An antibody Fv against a Mycoplasmoides acyl carrier protein homolog

A phenylalanine stands out from a helix of the target, an acyl carrier protein homolog from Mycoplasmoides. Leucine, methionine and valine lie nearby, and acidic side chains border this greasy patch.

The target sequence, possibly one domain of the protein: MQTHEILLKIKEIAKSKNFNLNLDEKTINQPLRELKIDSLDMFSIVVSLENEFGISFDDEKLMNLKNLADLVLEVKNLLAKKGV

The starting antibody Fv: VH: QVQLVQSGGEVKKPGASVKVSCKASGYGSSRLLISWVRQAPGQGLEWMGWILIIFGATNYEQKFQGRVTMTTDTSTGTAYMELRSLTSDDTAVYYCARGHQDPPILRPTHAMDVWGQGTTVTVSS VL: DIQLTQSPDSLAVSLGERATINCKSSQSLYDSRYGRNSLAWYQQKPGQPPKLLIYWASDRFSGVPDRFSGSGSGTDFTLTISSLQAEDVAVYYCQQYATNSITFGGGTKVDIK

The two are predicted to dock like this:
């Protein structure tokens, strides 16, 4: 699954939670704290991705996420392990 | 199904601190939103704050700001609540409780669907 | 800060009869983000932790008997026990989660008449 498809899914999930993410190159590399997403909304996005893709994030990886690009990479890695 | 098991009751003197633990068991125990709620004898329920275990993010009720510290051990799914500078007004049963995760929304809410058994803290002069 | 006022403070109801508990908030609990009212109801028996009955004002929590129902919107909310049973003797609390400062009502003690 390609990076832009994962980013679009993240945007869809965020919109369903009443906020819009700008998915340009600058935004995907911004520190997550600068995106002004509260911790409960970020948690909700993560859990929604797990359900949508049938994946399970390692807690240590979640604690150390820096930006959206890292989140997308981890989704890709987990999908590859799942054989998708 | 999650269960919350709290540390045992404590007797404290005024000016001391107490640290109560709340261990979550079951799948997703590191992923819980935990609120701390206390109940003085014969009184109602008083919310103290919450912590999201996985991120250690907290929100304290203003009354307790500066006296309370909530922490986590994500590897064991344990939340901690420390209350400092105790007075007799802090005598209460202290509960931890899990925020309900509504499946369609998947965001924890502050409706509290699983409660620990309670920890009695007695502050006697 | 949102204040919740419960009424009555106590009531006695005959077995099989309807019990009605009111909760009034100082501000609207409507959450436009979800289109729902951020109010929960709890039952607490002596020596036990509270148990969740109702959330989002009217959604019955899993395993809660059908005789428990929540209604209301905005600032005025009601918990109804349609046919009181012996195991329903308890104190009932409303709770709002519309803001980051969570508050509970003062409680309503329900006894058998």
């Amino acid at each position: 699954m390609q990076t832009h498809e994962i980013l679009l899914k993240i945007k869809e999930i965020a919109k369903s939670k009443n906020f819009n993410l700008n998915l340009d190159e600058k935004t995907i590399n911004q520190p997550l704290r600068e995106l002004k997403i509260d911790s409960l909304d970020m948690f909700s996005i993560v859990v929604s991705l797990e359900n949508e893709f049938g994946i399970s994030f390692d807690d240590e990886k979640l604690m150390n996420l820096k930006n959206l690009a890292d989140l997308v990479l981890e989704v890709k890695n987990l999908l590859a392990k799942k054989g998708v | 199904q999650v269960q919350l098991v709290q540390s045992g009751g404590e007797v404290k003197k005024p000016g001391a601190s107490v640290k109560v633990s709340c261990k979550a068991s079951g799948y997703g125990s590191s992923r819980l939103l935990i609120s701390w709620v206390r109940q003085a004898p014969g009184q109602g329920l008083e919310w103290m704050g919450w912590i999201l275990i996985i991120f250690g993010a907290t929100n304290y009720e203003q009354k307790f700001q500066g006296r309370v510290t909530m922490t986590t051990d994500t590897s064991t799914g344990t939340a901690y609540m420390e209350l400092r500078s105790l007075t007799s007004d802090d005598t209460a049963v202290y509960y931890c409780a899990r925020g309900h995760q509504d499946p369609p929304i998947l965001r924890p809410t502050h409706a509290m669907d699983v409660w620990g058994q309670g920890t009695t803290v007695t502050v006697s002069s | 800060d949102i204040q919740l006022t419960q009424s009555p403070d106590s009531l006695a109801v005959s077995l099989g009869e309807r019990a009605t508990i009111n909760c009034k908030s100082s501000q609207s609990l409507y959450d436009s983000r979800y289109g729902r009212n951020s109010l929960a109801w709890y039952q607490q028996k002596p020596g036990q932790p509270p148990k969740l009955l109702i959330y989002w004002a009217s959604d019955r929590f899993s395993g809660v008997p059908d005789r428990f129902s929540g209604s209301g919107s905005g600032t005025d909310f009601t918990l109804t026990i349609s046919s009181l049973q012996a195991e329903d003797v308890a104190v009932y609390y409303c709770q709002q989660y519309a803001t980051n400062s969570i508050t509970f009502g003062g409680g309503t003690k329900v006894d058998i008449k």

Every structure and outcome here comes from computer prediction, and none has been measured at the bench. Numbering runs sequentially along each chain, so the phenylalanine is target F43. Binder residues carry VH or VL, and all others belong to the target. Each mutant is compared with the baseline, the best design up to that point.

What happens with VH S30->K and VH W50->V? The serine, in CDR-H1, hydrogen bonds to D59, and the tryptophan, in CDR-H2, rests against L40.

Result: The mutant is predicted to bind worse, and it cannot be placed reliably on the target. Valine may be too small to cover L40, or lysine too long to replace the serine's bond.

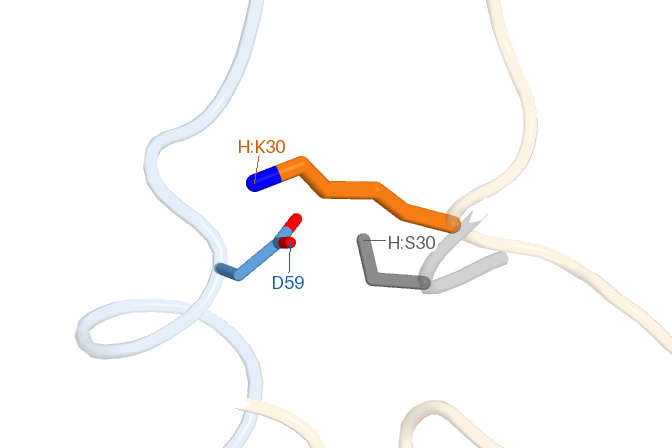
VH S30->K near target D59, overlaid on the baseline pose, with the old side chain gray, the new one orange and target residues blue. These views use one predicted model apiece and draw its polar contacts as dashes; a bond that most other predictions lack is treated as absent in the text.

How do VH A57->N, VH L106->E and VH R107->K fare together? The alanine grazes S39. In CDR-H3, the leucine contacts V47, while the arginine forms salt bridges with D38 and D41 and lies along L40 and S44.

Result: Predicted binding is far worse, with no dependable pose. Lysine keeps the charge but lacks arginine's broad, forked tip, which may be needed to span both aspartates. The other changes could also contribute.

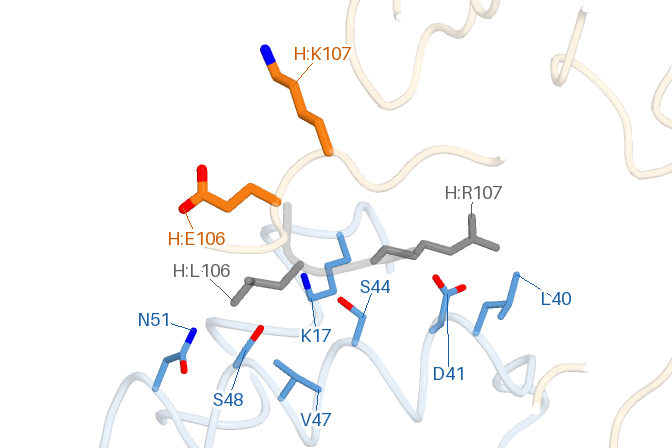
VH R107->K and VH L106->E overlaid on the baseline pose, near target K17, L40, D41, S44 and V47.

What about tyrosines, through VH L33->Y, VH L52->Y and VH H110->Y? Both leucines touch L40, with VH L52 also meeting S39 and F43. The histidine only brushes L40.

Result: This mutant is predicted to bind far worse, and its position is uncertain. Several bulky rings with polar hydroxyls may be more than the space around L40 can take.

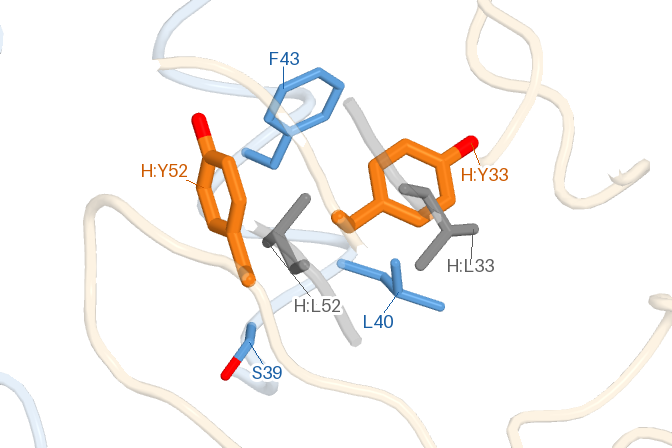
VH L52->Y and VH L33->Y beside target S39, L40 and F43.

What does VH I105->F do? This CDR-H3 isoleucine hydrogen bonds to K17 through its backbone.

Result: Predicted binding is about the same, and the baseline stays. The ring settles against N51, but the K17 bond goes, as do contacts from VH T74 to M63, VH L106 to V47 and VH R107 to S44. Gains and losses appear to cancel.

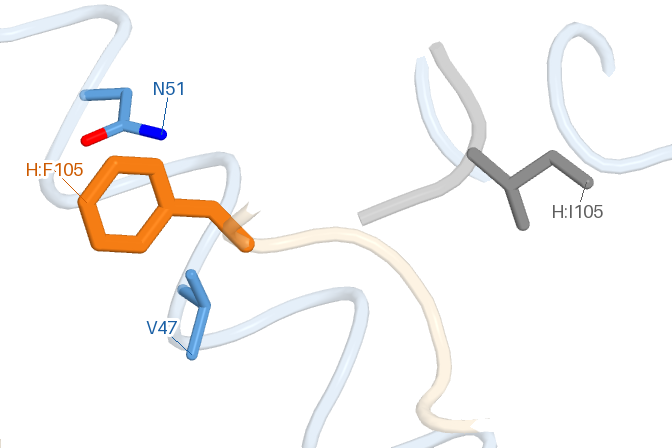
VH I105->F near target V47 and N51, with the old binder overlaid on the new pose.

What follows from VH F55->Q with VH P108->Y? The CDR-H2 phenylalanine nestles among M42, F43 and L62, and the CDR-H3 proline leans on F43.

Result: The pair is predicted to bind far worse and yields no trustworthy pose. Glutamine puts a polar amide in a hydrophobic spot, and losing the proline may reshape its loop. Either could be responsible.

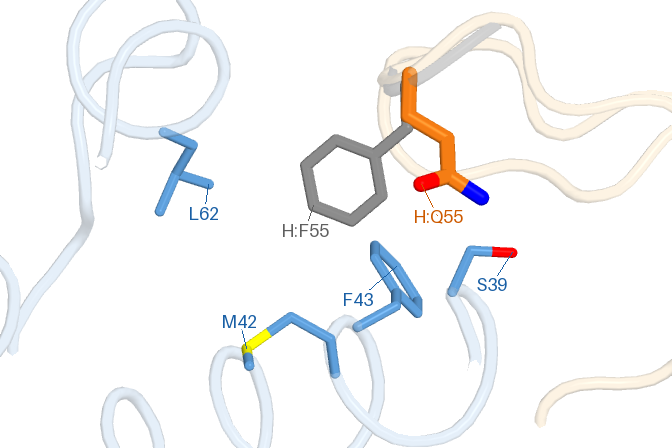
VH F55->Q overlaid on the baseline pose, among target S39, M42, F43 and L62.

How do VH L52->F and VL I102->V compare with the baseline? The CDR-H2 leucine touches S39, L40 and F43, while the CDR-L3 isoleucine has no lasting target contact.

Result: The mutant is predicted to bind better and becomes the baseline. VH F52 keeps the same partners, and VL V102 stays clear of the target. Contacts grow at S39, D41 and D59, although the hydrogen bonds to K17 and the touch of VH I54 on F43 disappear. The larger ring plausibly fills the space more fully, but neither change is tested alone.

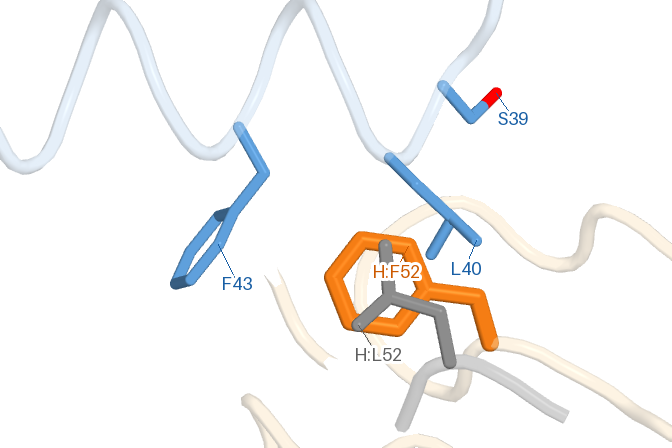
VH L52->F beside target S39, L40 and F43.

What comes of VH S30->E, VH F52->Y and VH F55->L? The serine bonds to D59. Both rings touch S39 and F43, with VH F52 also reaching L40 and VH F55 reaching L62.

Result: The prediction is for far worse binding, without a settled pose. Glutamate may repel D59, tyrosine may bury a hydroxyl, and leucine offers less surface than the ring it replaces.

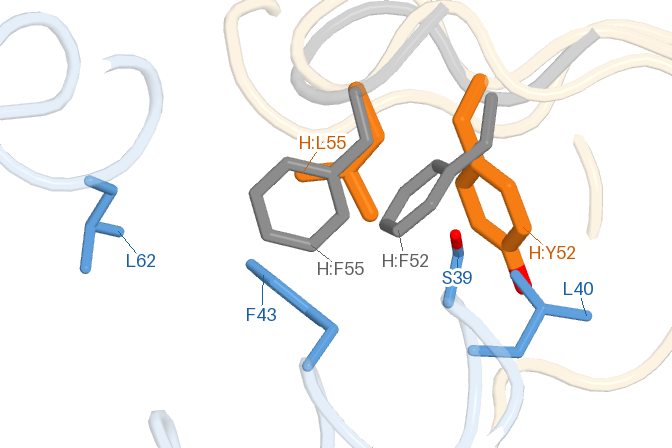
VH F55->L and VH F52->Y overlaid on the baseline pose, near target S39, L40, F43 and L62.

What is the effect of VH A57->D alone? This CDR-H2 alanine makes only glancing contact with S39.

Result: The mutant is predicted to bind better, so the aspartate is carried forward. It hydrogen bonds to S39. A short carboxylate suits a serine hydroxyl, and this added bond is the likely source of the gain.

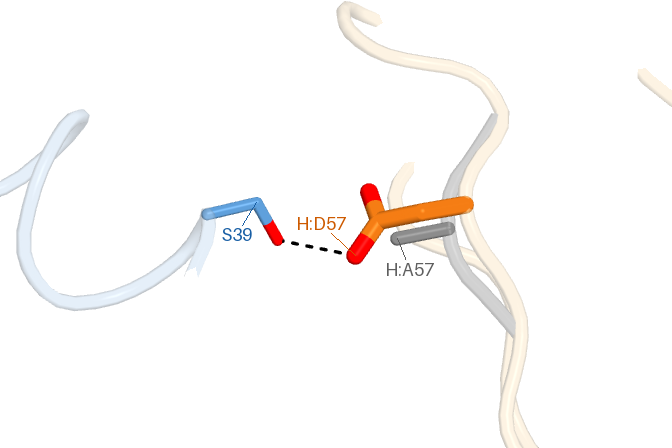
VH A57->D next to target S39.

How does the design respond to VH L33->I, VH I54->P and VH D57->S? The leucine contacts L40, the CDR-H2 isoleucine lies against D59 and L62, and the aspartate bonds to S39.

Result: It is predicted to bind far worse, and no clear pose emerges. Proline could distort CDR-H2, serine may fall short of S39, and isoleucine branches differently beside L40. Their effects cannot be separated.

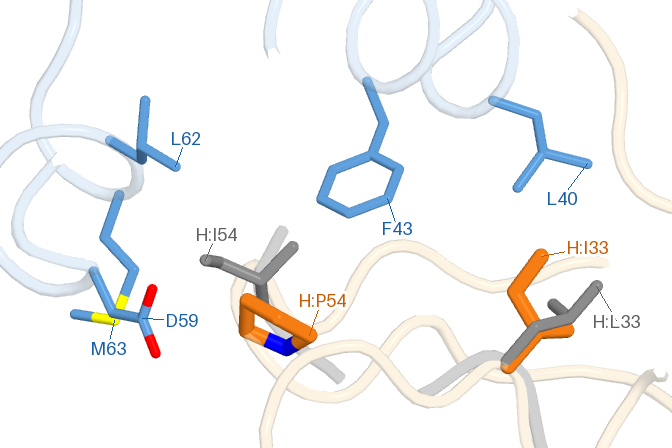
VH I54->P and VH L33->I overlaid on the baseline pose, near target L40, F43, D59 and L62.

What does VH G28->S bring? This CDR-H1 glycine has no regular partner on the target.

Result: Predicted binding hardly moves, and the baseline keeps its glycine. The serine hydrogen bonds to D59, and contacts are added at S39, L40 and F43. D59 already pairs with VH S30 and VH R31, so another bond may be worth little.

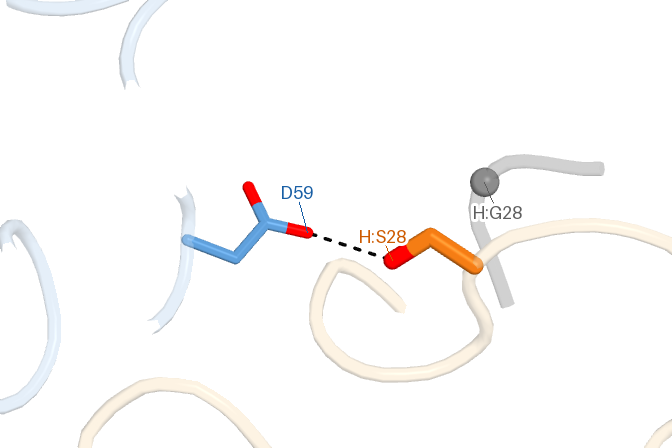
VH G28->S next to target D59.

What about VH L106->E by itself? The leucine touches V47, and its backbone hydrogen bonds to S44.

Result: The mutant is predicted to bind about as well as the baseline and is not kept. Glutamate still touches V47, forms a salt bridge with K17 and bonds to S48 and N51, but loses the S44 bond. The cost of stripping water from a charge may offset its new partners. This tolerance suggests that the earlier loss involving this change owes more to VH R107->K or VH A57->N, though the baseline differs.

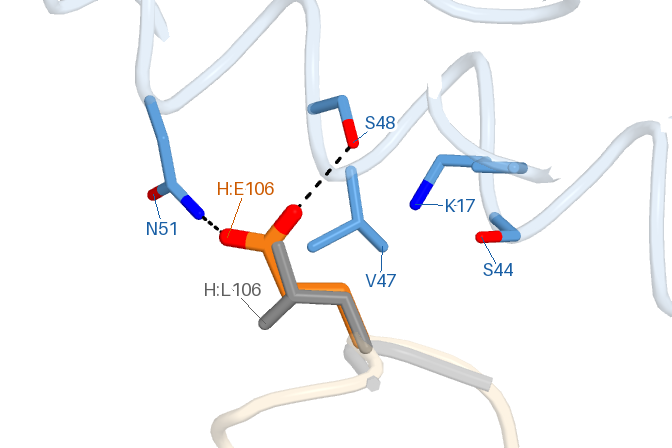
VH L106->E among target K17, S44, V47, S48 and N51.

What happens with VH R31->L, VH L106->G and VL N100->P? The CDR-H1 arginine lies against F43, forms salt bridges with E50 and D59, and bonds to the F57 backbone. The leucine meets S44 and V47, and the CDR-L3 asparagine bonds to D38.

Result: Binding is predicted to be far worse, and the pose shifts. VH L31 and VL P100 hold no stable contact, and the glycine only skims the helix. VH L32 and VH I53 move onto the target, while VH F55 loses F43 and VH R107 loses D38. Removing the well-connected VH R31 is a likely cause, though it is not isolated.

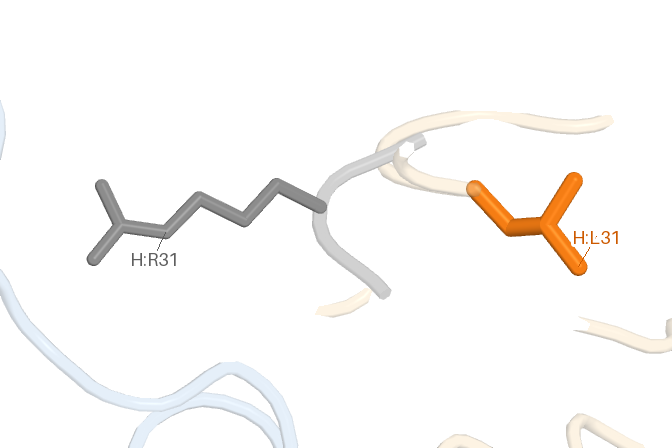
VH R31->L, with the old binder overlaid on the new pose and no target residue close enough to draw.

Does VH I54->V make a difference? The isoleucine sits against D59 and L62.

Result: The mutant is predicted to bind worse. Valine keeps both partners, and VH P108 even gains L40, so the contacts do not explain the drop. With one carbon fewer, valine may simply fit less snugly.

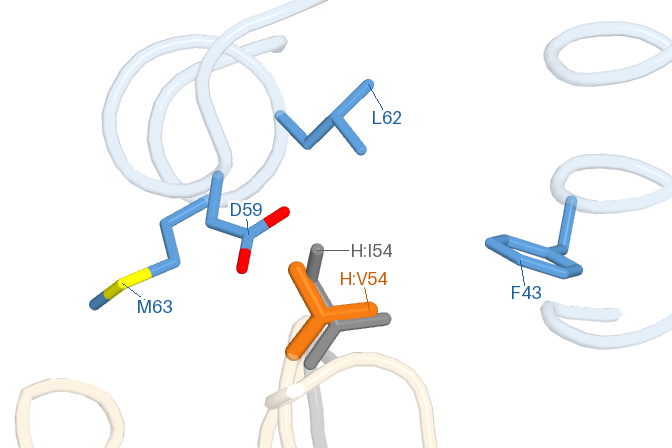
VH I54->V near target F43, D59, L62 and M63.

How do VH G28->S, VH Q101->F and VL R36->K work together? The CDR-H3 glutamine just reaches F43, while neither the glycine nor the CDR-L1 arginine has a consistent contact.

Result: This combination is predicted to bind better, and all three changes enter the baseline. VH F101 presses against F43, the serine grazes D59, and the lysine stays off the target. VH I54 regains F43, and contacts are added at S39 and S48. Since the serine alone makes little difference, the new ring is the likeliest contributor, although the lysine cannot be ruled out.

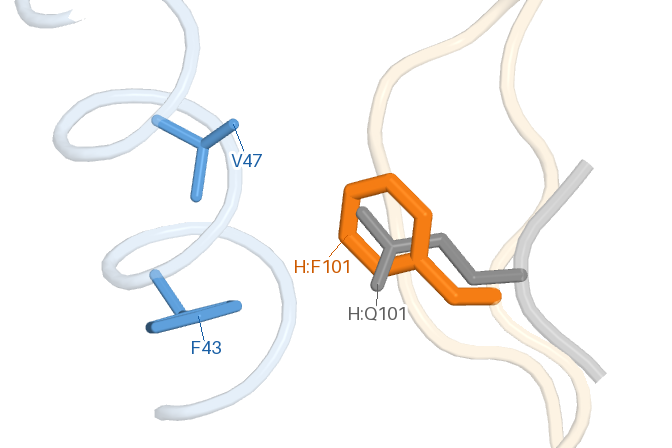
VH Q101->F beside target F43 and V47.

What do VH L33->K and VH F55->E do? The leucine covers L40, and the phenylalanine contacts S39, M42 and F43.

Result: A far worse binder is predicted, with no reliable placement. Both changes put a charge against hydrophobic surface, where it probably loses water without finding a partner.

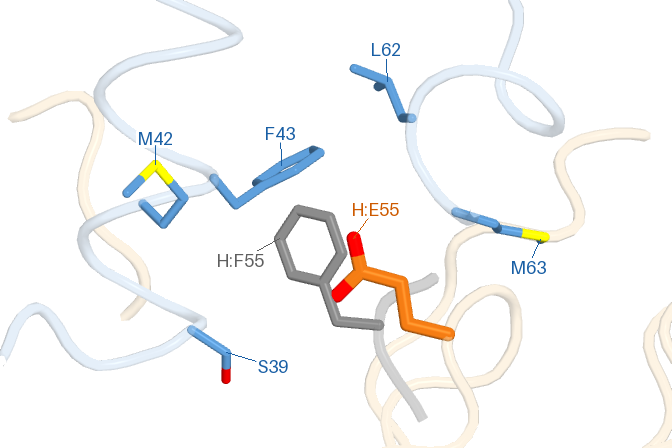
VH F55->E overlaid on the baseline pose, near target S39, M42, F43, L62 and M63.

What about VH S28->G, VH S30->R and VH L33->F? VH S28 lightly touches D59, VH S30 hydrogen bonds to it, and the leucine rests on L40.

Result: The mutant is predicted to bind worse, leaving the baseline in place. The glycine drops out of contact, and the phenylalanine still meets L40. The arginine lies along D59 and forms a salt bridge with E60. That may be a poor trade for the serine's short bond, or the ring may crowd L40.

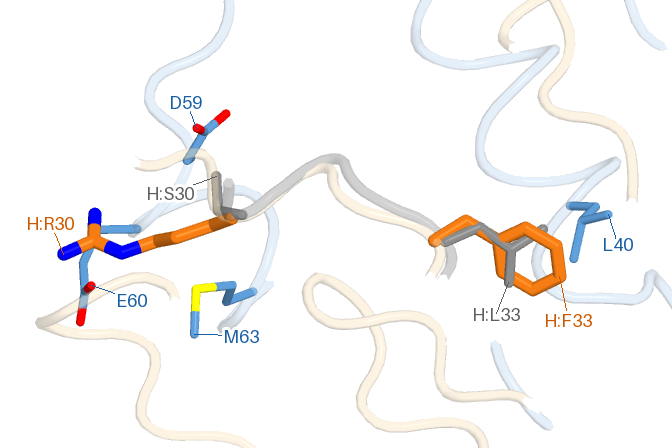
VH S30->R and VH L33->F near target L40, D59, E60 and M63.

The best design carries VH G28->S, VH L52->F, VH A57->D, VH Q101->F, VL R36->K and VL I102->V. It is predicted to bind far better than the start, with a confidently modelled interface.

Its sequence: VH: QVQLVQSGGEVKKPGASVKVSCKASGYSSSRLLISWVRQAPGQGLEWMGWIFIIFGDTNYEQKFQGRVTMTTDTSTGTAYMELRSLTSDDTAVYYCARGHFDPPILRPTHAMDVWGQGTTVTVSS VL: DIQLTQSPDSLAVSLGERATINCKSSQSLYDSRYGKNSLAWYQQKPGQPPKLLIYWASDRFSGVPDRFSGSGSGTDFTLTISSLQAEDVAVYYCQQYATNSVTFGGGTKVDIK

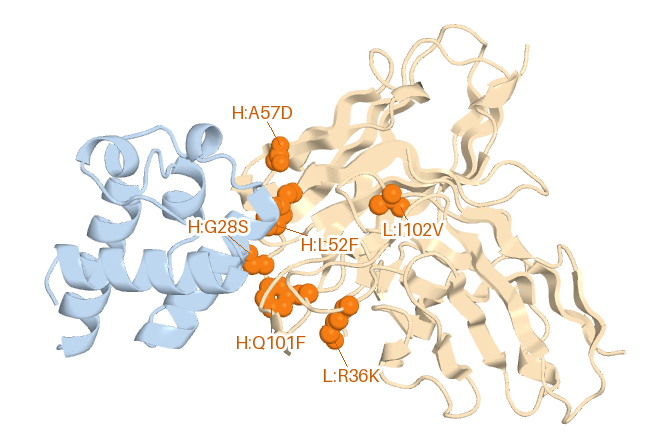
The final complex, with the target pale blue, the binder pale orange and side chains that differ from the start as orange spheres.

The predictions favor a close hydrophobic wrap around target F43 and L40. Phenylalanines at VH 52, 55 and 101 surround F43 along with VH I54 and VH P108, while VH L33 and VH W50 cover L40. Around that core, they favor well-placed polar partners: VH R31 for E50 and D59, VH R107 for D38 and D41, VH S30 for D59, and VH D57 for S39. VL R33 and VL N100 support the hold on D41 and D38.

VH 105 and VH 106 tolerate the single changes tried, with no predicted gain. The predictions disfavor shortening VH I54 and, on evidence from combined changes only, putting charges or polar groups in the core, lengthening VH S30, or replacing either VH R31 or VH R107.